Client: My target is a bacterial GatB/YqeY domain-containing protein: MSLTTRIEQDYIAAYKAKDALRLGVLRLLKTAAKNLQVELMRPVTDEELATVVQKQAKQRQDSIEQFTAANRPDLAEKEAAELSILKDYLPEPLSEEELAAAIDAAIAALGVTNMSGMGKVIQSVMGDYKGRVDGKAVSAAVKARLS

The starting design is this 94-residue minibinder: AERRLRRLARAVLRRFPRPPRRLARRLRRAFEELARGGRRAKVGFYEIRYLLRDAFFRRAIDSLDSSDSSDSEDDDDRFFFEANRFLGRVLRAQ

Predicted complex (target, then binder):
């Protein structure tokens, strides 16, 4: 089942259930996808739609960090609830073991031997596993391996 | 940038012709903080985005649009999309 079809079906279900939070999150995804389709002048691919989901999830994560830093856990909690819904449409994140293996492979492929190459390793892993890795976790794991 | 923020604030309030008084007050305050700039502008940006989403979500449930017309939905969707892009530009210009 395509990601587009899944989002549409879940939107209808949320509407019937009167689930305002889920309905709203899914409607925003549909709006972003529609705007992208207009810009491209063709239907969006599943990969492009997944990128839209990743962007909106990142926005919620940024909000959580900002509200937490501002001592607004009430708002951070609301952002986290939206993020939880968005995560249902993202690829499954790498496990710690999978992340370690990906970093080791990138280090080997790039020939990186010290901290001066840390950025290249991070960029490679973040690019290869877009939406499945957390930038903070990748940075920390790469630093641990190259230090 | 202040003129565009005032224009956006008026546009937001027109989308909710009878907003709850606390929502209108919170939006106005957050827009004022965003216009001042600095550290509070960052928090104000995120709060405005949350408030707009919360209002939009409430409208999504209260929608009595059982008709097949999508014009009203498209107008709301485009408004919130453009408001979000504008807020992002304002924050990056800080």
């Amino acid at each position: 089942m395509s990601l587009t079809t899944r989002i549409e079906q879940d939107y209808i279900a949320a509407y019937k259930a009167k689930d305002a939070l889920r309905l709203g999150v899914l409607r925003l995804l549909k709006t972003a996808a529609k705007n992208l389709q207009v810009e491209l002048m063709r239907p969006v691919t599943d990969e492009e739609l997944a990128t839209v989901v990743q962007k909106q999830a990142k926005q919620r994560q940024d909000s959580i960090e900002q509200f937490t830093a501002a001592n607004r856990p009430d708002l951070a909690e609301k952002e986290a609830a939206e993020l939880s819904i968005l995560k249902d449409y993202l690829p499954e994140p790498l496990s710690e073991e999978e992340l370690a293996a990906a970093i080791d492979a990138a280090i080997a492929a790039l020939g990186v031997t010290n901290m001066s190459g840390m950025g290249k390793v991070i960029q490679s892993v973040m690019g290869d596993y877009k939406g499945r890795v957390d930038g903070k976790a990748v940075s920390a794991a790469v630093k641990a391996r190259l230090s | 940038a202040e003129r565009r923020l005032r224009r956006l604030a008026r546009a937001v309030l027109r989308r909710f012709p009878r907003p709850p008084r606390r929502l209108a007050r919170r939006l106005r305050r957050a827009f004022e903080e965003l216009a001042r700039g600095g550290r509070r502008a960052k928090v104000g940006f995120y709060e405005i985005r949350y408030l707009l989403r919360d209002a939009f979500f409430r409208r999504a449930i209260d929608s009595l649009d059982s008709s097949d017309s999508s014009d009203s939905e498209d107008d709301d969707d485009r408004f919130f999309f453009e408001a979000n892009r504008f807020l992002g530009r304002v924050l990056r210009a800080q």

How does it sit?

Consultant: The structures and every effect on binding are computed, not measured. The binder's third helix lies along a mostly helical site, running from the target's Q66 and F67 past its acidic E79 and E82 to a hydrophobic patch around L21 and L28. The fourth helix meets the target's R27, T31, K34 and N35.

Client: Give me a call on R53→S in the binder: keep, cut, or indifferent?

Consultant: Cut; predicted binding worsens sharply. R53, in the third helix, rests against the target's L28 and R60 and forms salt bridges with E79 and E82. Serine has neither that reach nor that charge, and no reliable pose emerges.

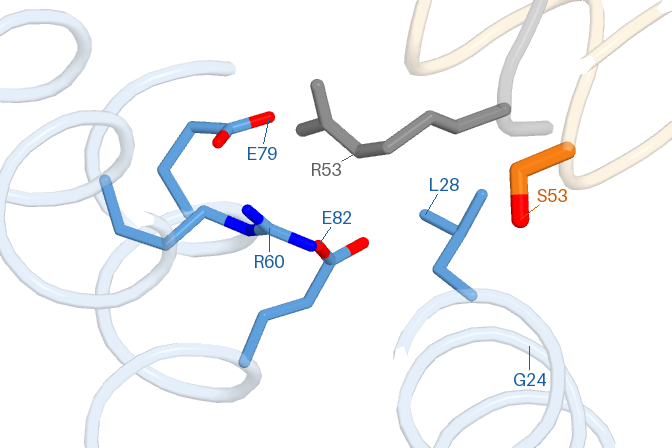
R53→S near target L28, R60, E79 and E82, with the old side chain gray, the new one orange and target residues blue. Each close-up shows one of several predicted models, with close polar atoms joined by dashes; the text goes by what most predictions agree on, which may be fewer bonds.

Client: How does D77→T alter the way the binder recognises the target?

Consultant: Predicted recognition is essentially unchanged, so D77 stays. This fourth-helix position loses its salt bridge to the target's R27 and hydrogen bond to T31, but still touches T31. Binder F81 leaves target N35, while binder F80 gains target L28, perhaps compensating.

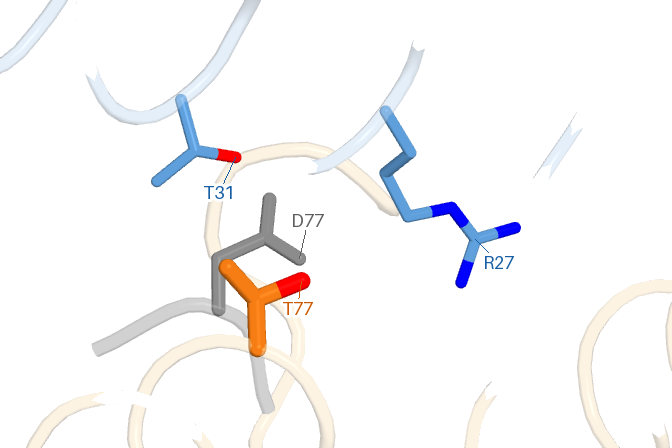
D77→T beside target R27 and T31.

Client: Assess whether A60→V damages binding.

Consultant: It doesn't; predicted binding improves, and this becomes the baseline. The third-helix alanine only grazes the target's L23 and R27, whereas valine settles against L23, probably filling a hydrophobic gap. Binder D77 and F81 gain packing against target R27 and T31 respectively, though D77 loses its hydrogen bond.

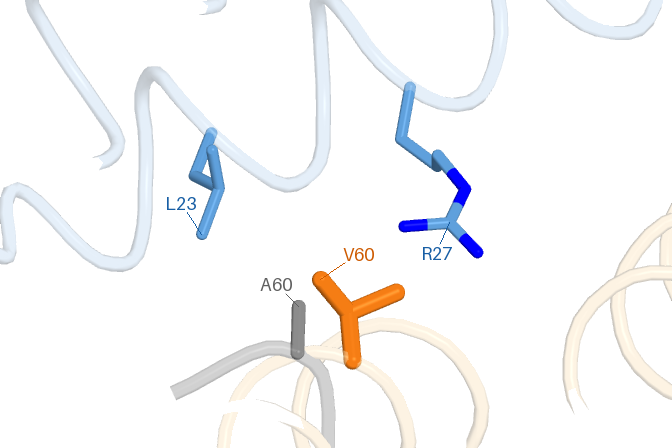
A60→V beside target L23 and R27.

Client: Keep or cut K42→L with R49→I?

Consultant: Cut; modelled binding worsens. Both sit in the third helix. Leucine touches the target's Q66 as lysine does, but isoleucine cannot make arginine's hydrogen bonds to the target's S63 and Q59 backbone. That is a plausible cause, though this step doesn't separate the replacements.

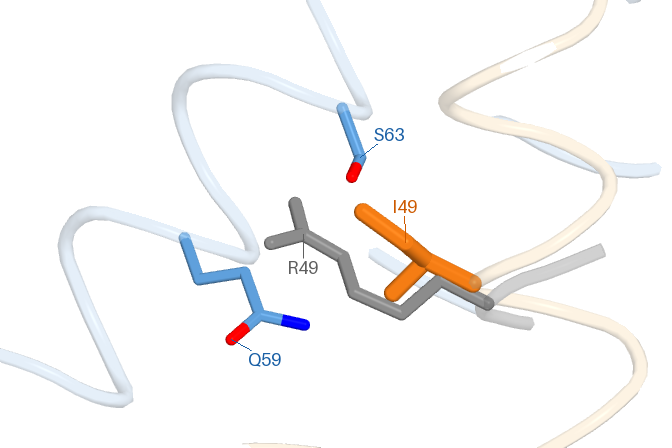
R49→I beside target Q59 and S63.

Client: What does R53→E do to recognition?

Consultant: Predicted recognition deteriorates badly, with no dependable pose. A negative charge replaces the positive one that pairs with the target's E79 and E82, presumably turning attraction into repulsion.

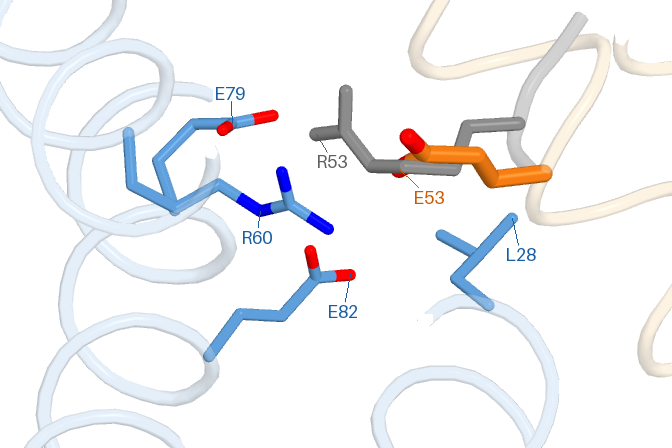
R53→E with target L28, R60, E79 and E82.

Client: Does R53→M damage binding?

Consultant: It does; computed binding suffers, though the binder still docks. Methionine makes no salt bridges and only brushes the target's L28, which binder F57 also loses. A long, uncharged chain appears to be only a partial substitute.

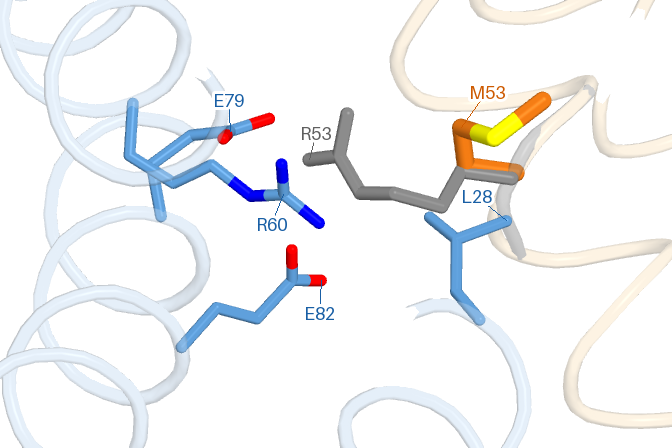
R53→M with target L28, R60, E79 and E82.

Client: What is your call on R53→N with F81→L?

Consultant: Cut; expected binding falls steeply, and the pose becomes uncertain. Asparagine is short and neutral, while leucine shrinks a fourth-helix side chain lying against the target's T31, A32 and N35. Losing arginine could suffice, so F81's own importance remains open.

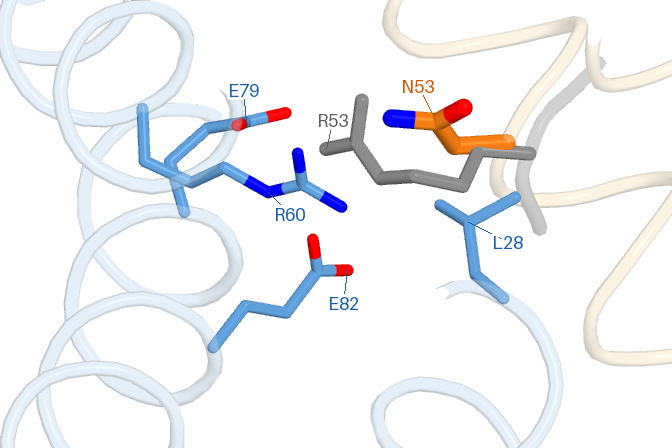
R53→N with target L28, R60, E79 and E82.

Client: How do Y46→I and R53→Q together alter recognition?

Consultant: Predicted recognition is much worse, again without a trustworthy pose. Isoleucine removes a third-helix ring spanning the target's D62, S63, Q66 and F67, and glutamine cannot form salt bridges. Both may contribute.

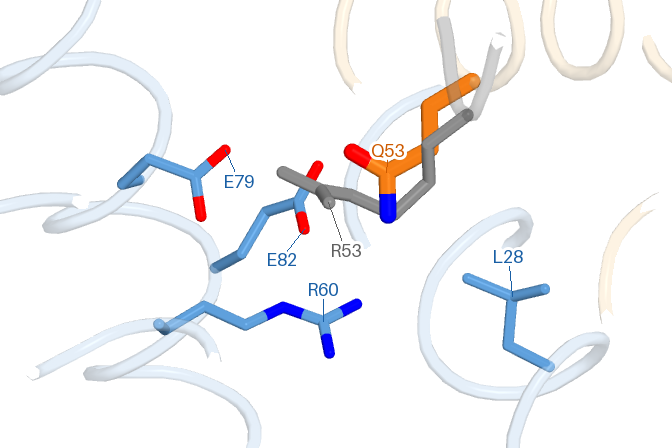
R53→Q with target L28, R60, E79 and E82.

Client: Assess whether E47→D harms binding.

Consultant: It does; modelled binding suffers heavily. E47, in the third helix, lies against the target's F67 and L75 and pairs with R72 in a loop. Aspartate keeps the charge but is one carbon shorter, losing the salt bridge and most of that packing. Reach seems essential.

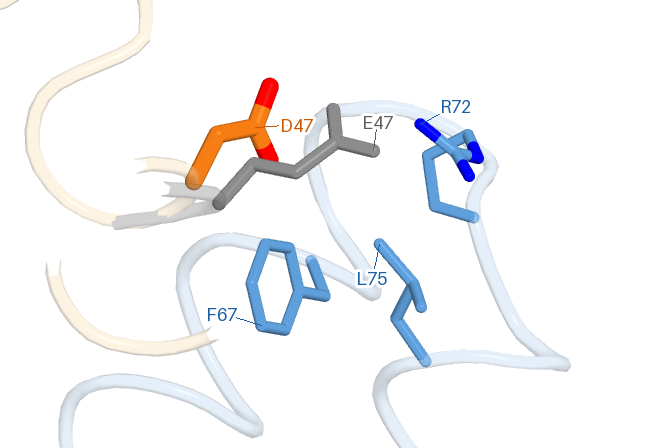
E47→D beside target F67, R72 and L75.

Client: Y46→S: keep, cut, or indifferent?

Consultant: Cut; predicted binding worsens. Serine still touches the target's S63 and F67 but gives up D62 and Q66, and binder R49 loses its hydrogen bond to the target's Q59 backbone. The broad ring probably covers this surface better.

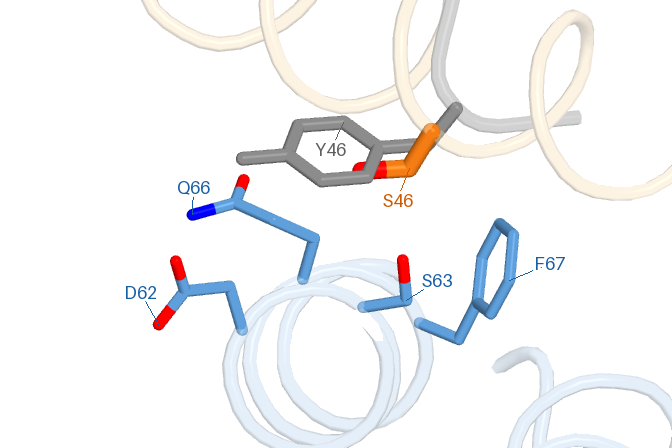
Y46→S beside target D62, S63, Q66 and F67.

Client: How does K42→L with E73→R affect recognition?

Consultant: Computed recognition is about the same, so neither is adopted. Leucine scarcely reaches the target's Q66, and fourth-helix position 73 trades a salt bridge with target R27 for a nearby like charge. Neither original contact looks indispensable.

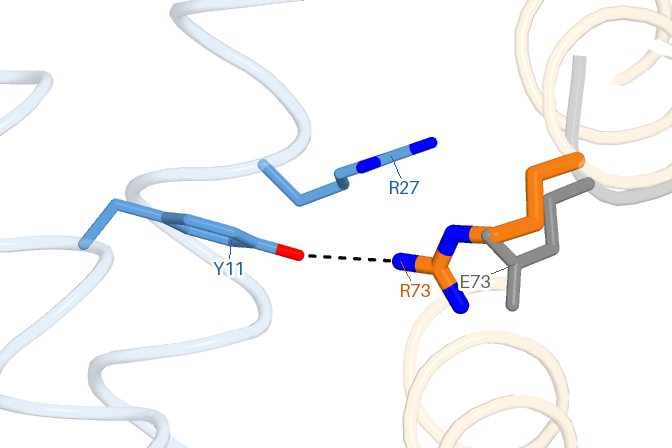
E73→R with target Y11 and R27.

Client: Does R26→W damage binding?

Consultant: It does; predicted binding drops greatly. R26, in the second helix, sits near the target's similarly charged R72, and tryptophan makes no lasting target contact. The contacts don't explain the loss.

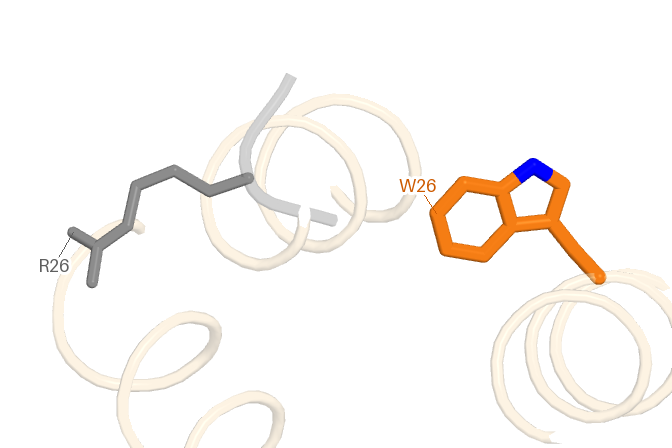
R26→W, with the old binder laid onto the new pose and no target residue near enough to draw.

Client: Give me a call on E73→D with D77→P.

Consultant: Cut; expected binding is far weaker. Both salt bridges to the target's R27 disappear, and binder F81 loses target N35. Proline may also distort the fourth helix. Earlier steps tolerate losing either bridge, so the double loss or the proline could be responsible.

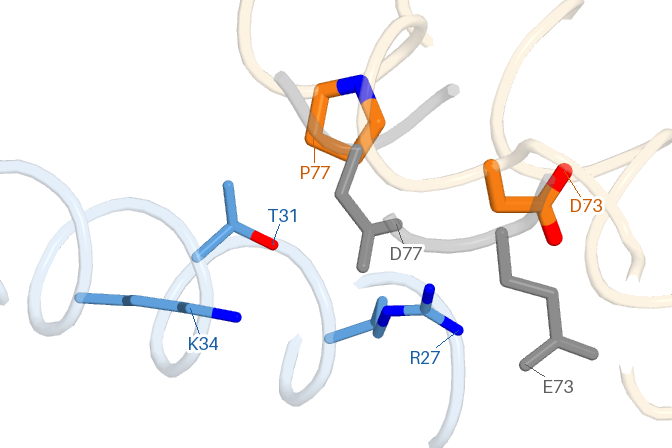
E73→D and D77→P with target R27, T31 and K34.

Client: How does R53→H alter recognition?

Consultant: Predicted recognition worsens severely, leaving no credible pose. Histidine is shorter than arginine and mostly neutral, so it probably cannot bridge the target's E79 and E82.

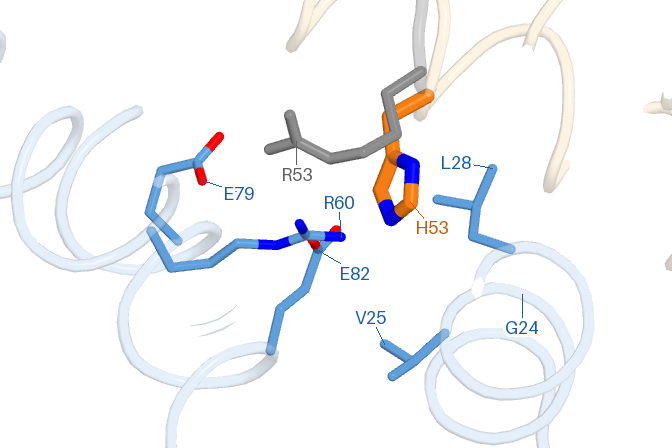
R53→H with target L28, R60, E79 and E82.

Client: Assess whether R49→E hurts binding.

Consultant: It does; modelled binding declines sharply. Glutamate still touches and hydrogen-bonds to the target's Q59, but arginine's bonds to that backbone and to S63 are gone. As with isoleucine, losing a long hydrogen-bond donor may matter, and the reversed charge could add to the cost.

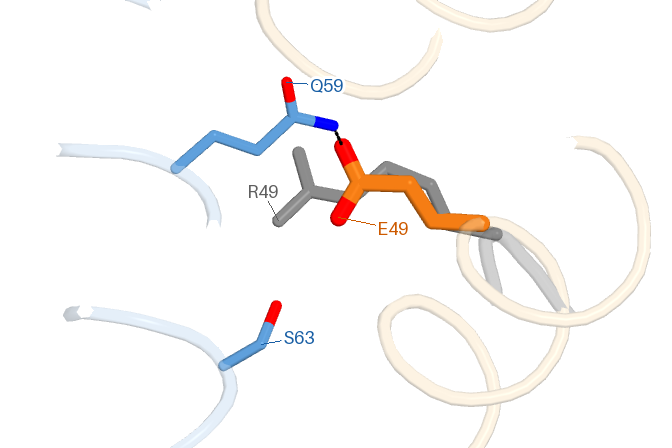
R49→E beside target Q59 and S63.

Client: Keep or cut R26→Y?

Consultant: Cut; predicted binding is much poorer. Like tryptophan, tyrosine removes the like charge near the target's R72 and finds no stable contact. Arginine might support the binder's own fold, but that is conjecture.

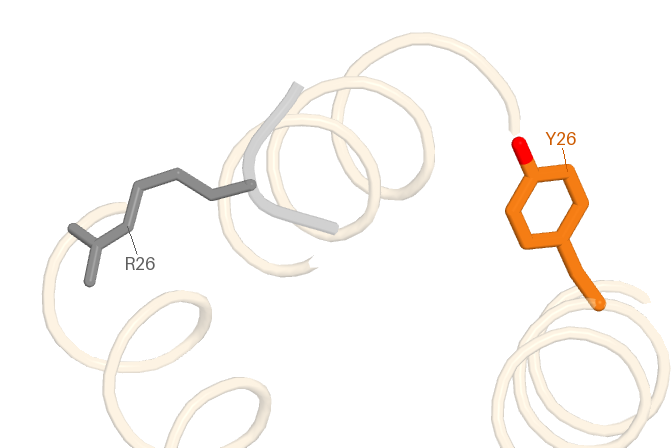
R26→Y, with the old binder laid onto the new pose and no target residue near enough to draw.

Client: How does S70→E with D74→E alter recognition?

Consultant: Predicted recognition improves, and both enter the baseline. In the fourth helix, the baseline's D74 hardly reaches the target's K34, whereas the longer glutamate forms a salt bridge. Binder position 70 has no persistent target contact either way. The bridge is a likely explanation, but neither replacement appears alone.

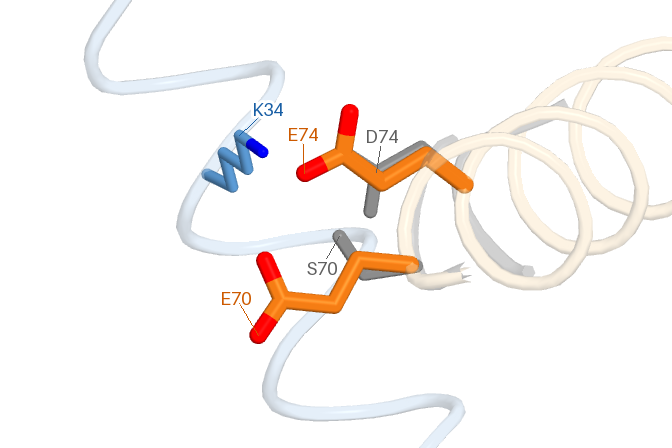
S70→E and D74→E with target K34.

Client: Does F57→Y damage binding?

Consultant: It doesn't; computed binding is stable, and F57 stays. Both rings nestle from the third helix against the target's L21, G24, V25, L28 and E82. Tyrosine adds hydrogen bonds to target R60 and E82, perhaps offset by the cost of burying its hydroxyl.

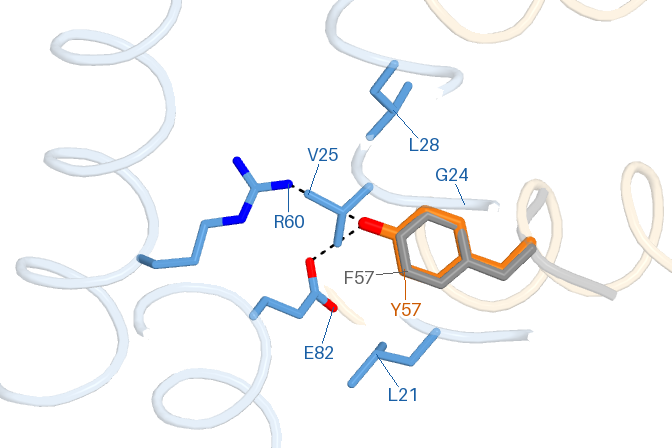
F57→Y among target L21, G24, V25, L28, R60 and E82.

Client: Which design comes out best overall?

Consultant: The one carrying A60→V, S70→E and D74→E, with a confidently modelled interface and predicted binding far better than the start: AERRLRRLARAVLRRFPRPPRRLARRLRRAFEELARGGRRAKVGFYEIRYLLRDAFFRRVIDSLDSSDSEDSEEDDDRFFFEANRFLGRVLRAQ

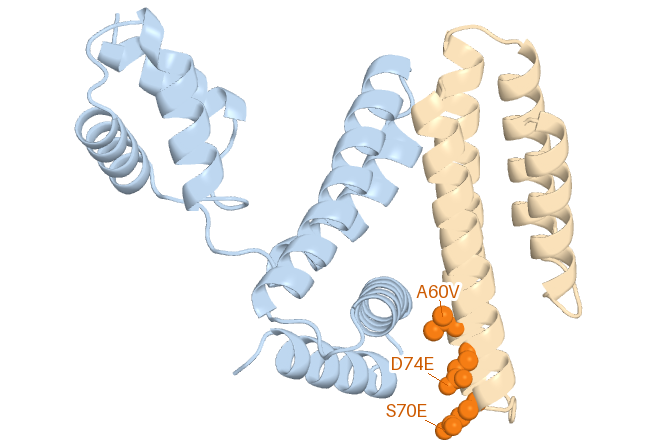
The final complex, with the target pale blue, the binder pale orange and side chains that differ from the start as orange spheres.

Client: What does this target want from a binder?

Consultant: The predictions favor a third helix built around long charged side chains: R53 for the target's E79 and E82, E47 for its R72, and R49 for its Q59 and S63. Around them, they favor tyrosine at binder position 46, phenylalanine or tyrosine at 57, and valine at 60 against target L23. On the fourth helix, they favor glutamates at 70 and 74 together, the latter reaching target K34, and probably at least one acid facing target R27. They argue against replacing R53, shortening E47 or Y46, reversing the charge at 49, placing aromatics at 26, and combining proline at 77 with a shorter acid at 73.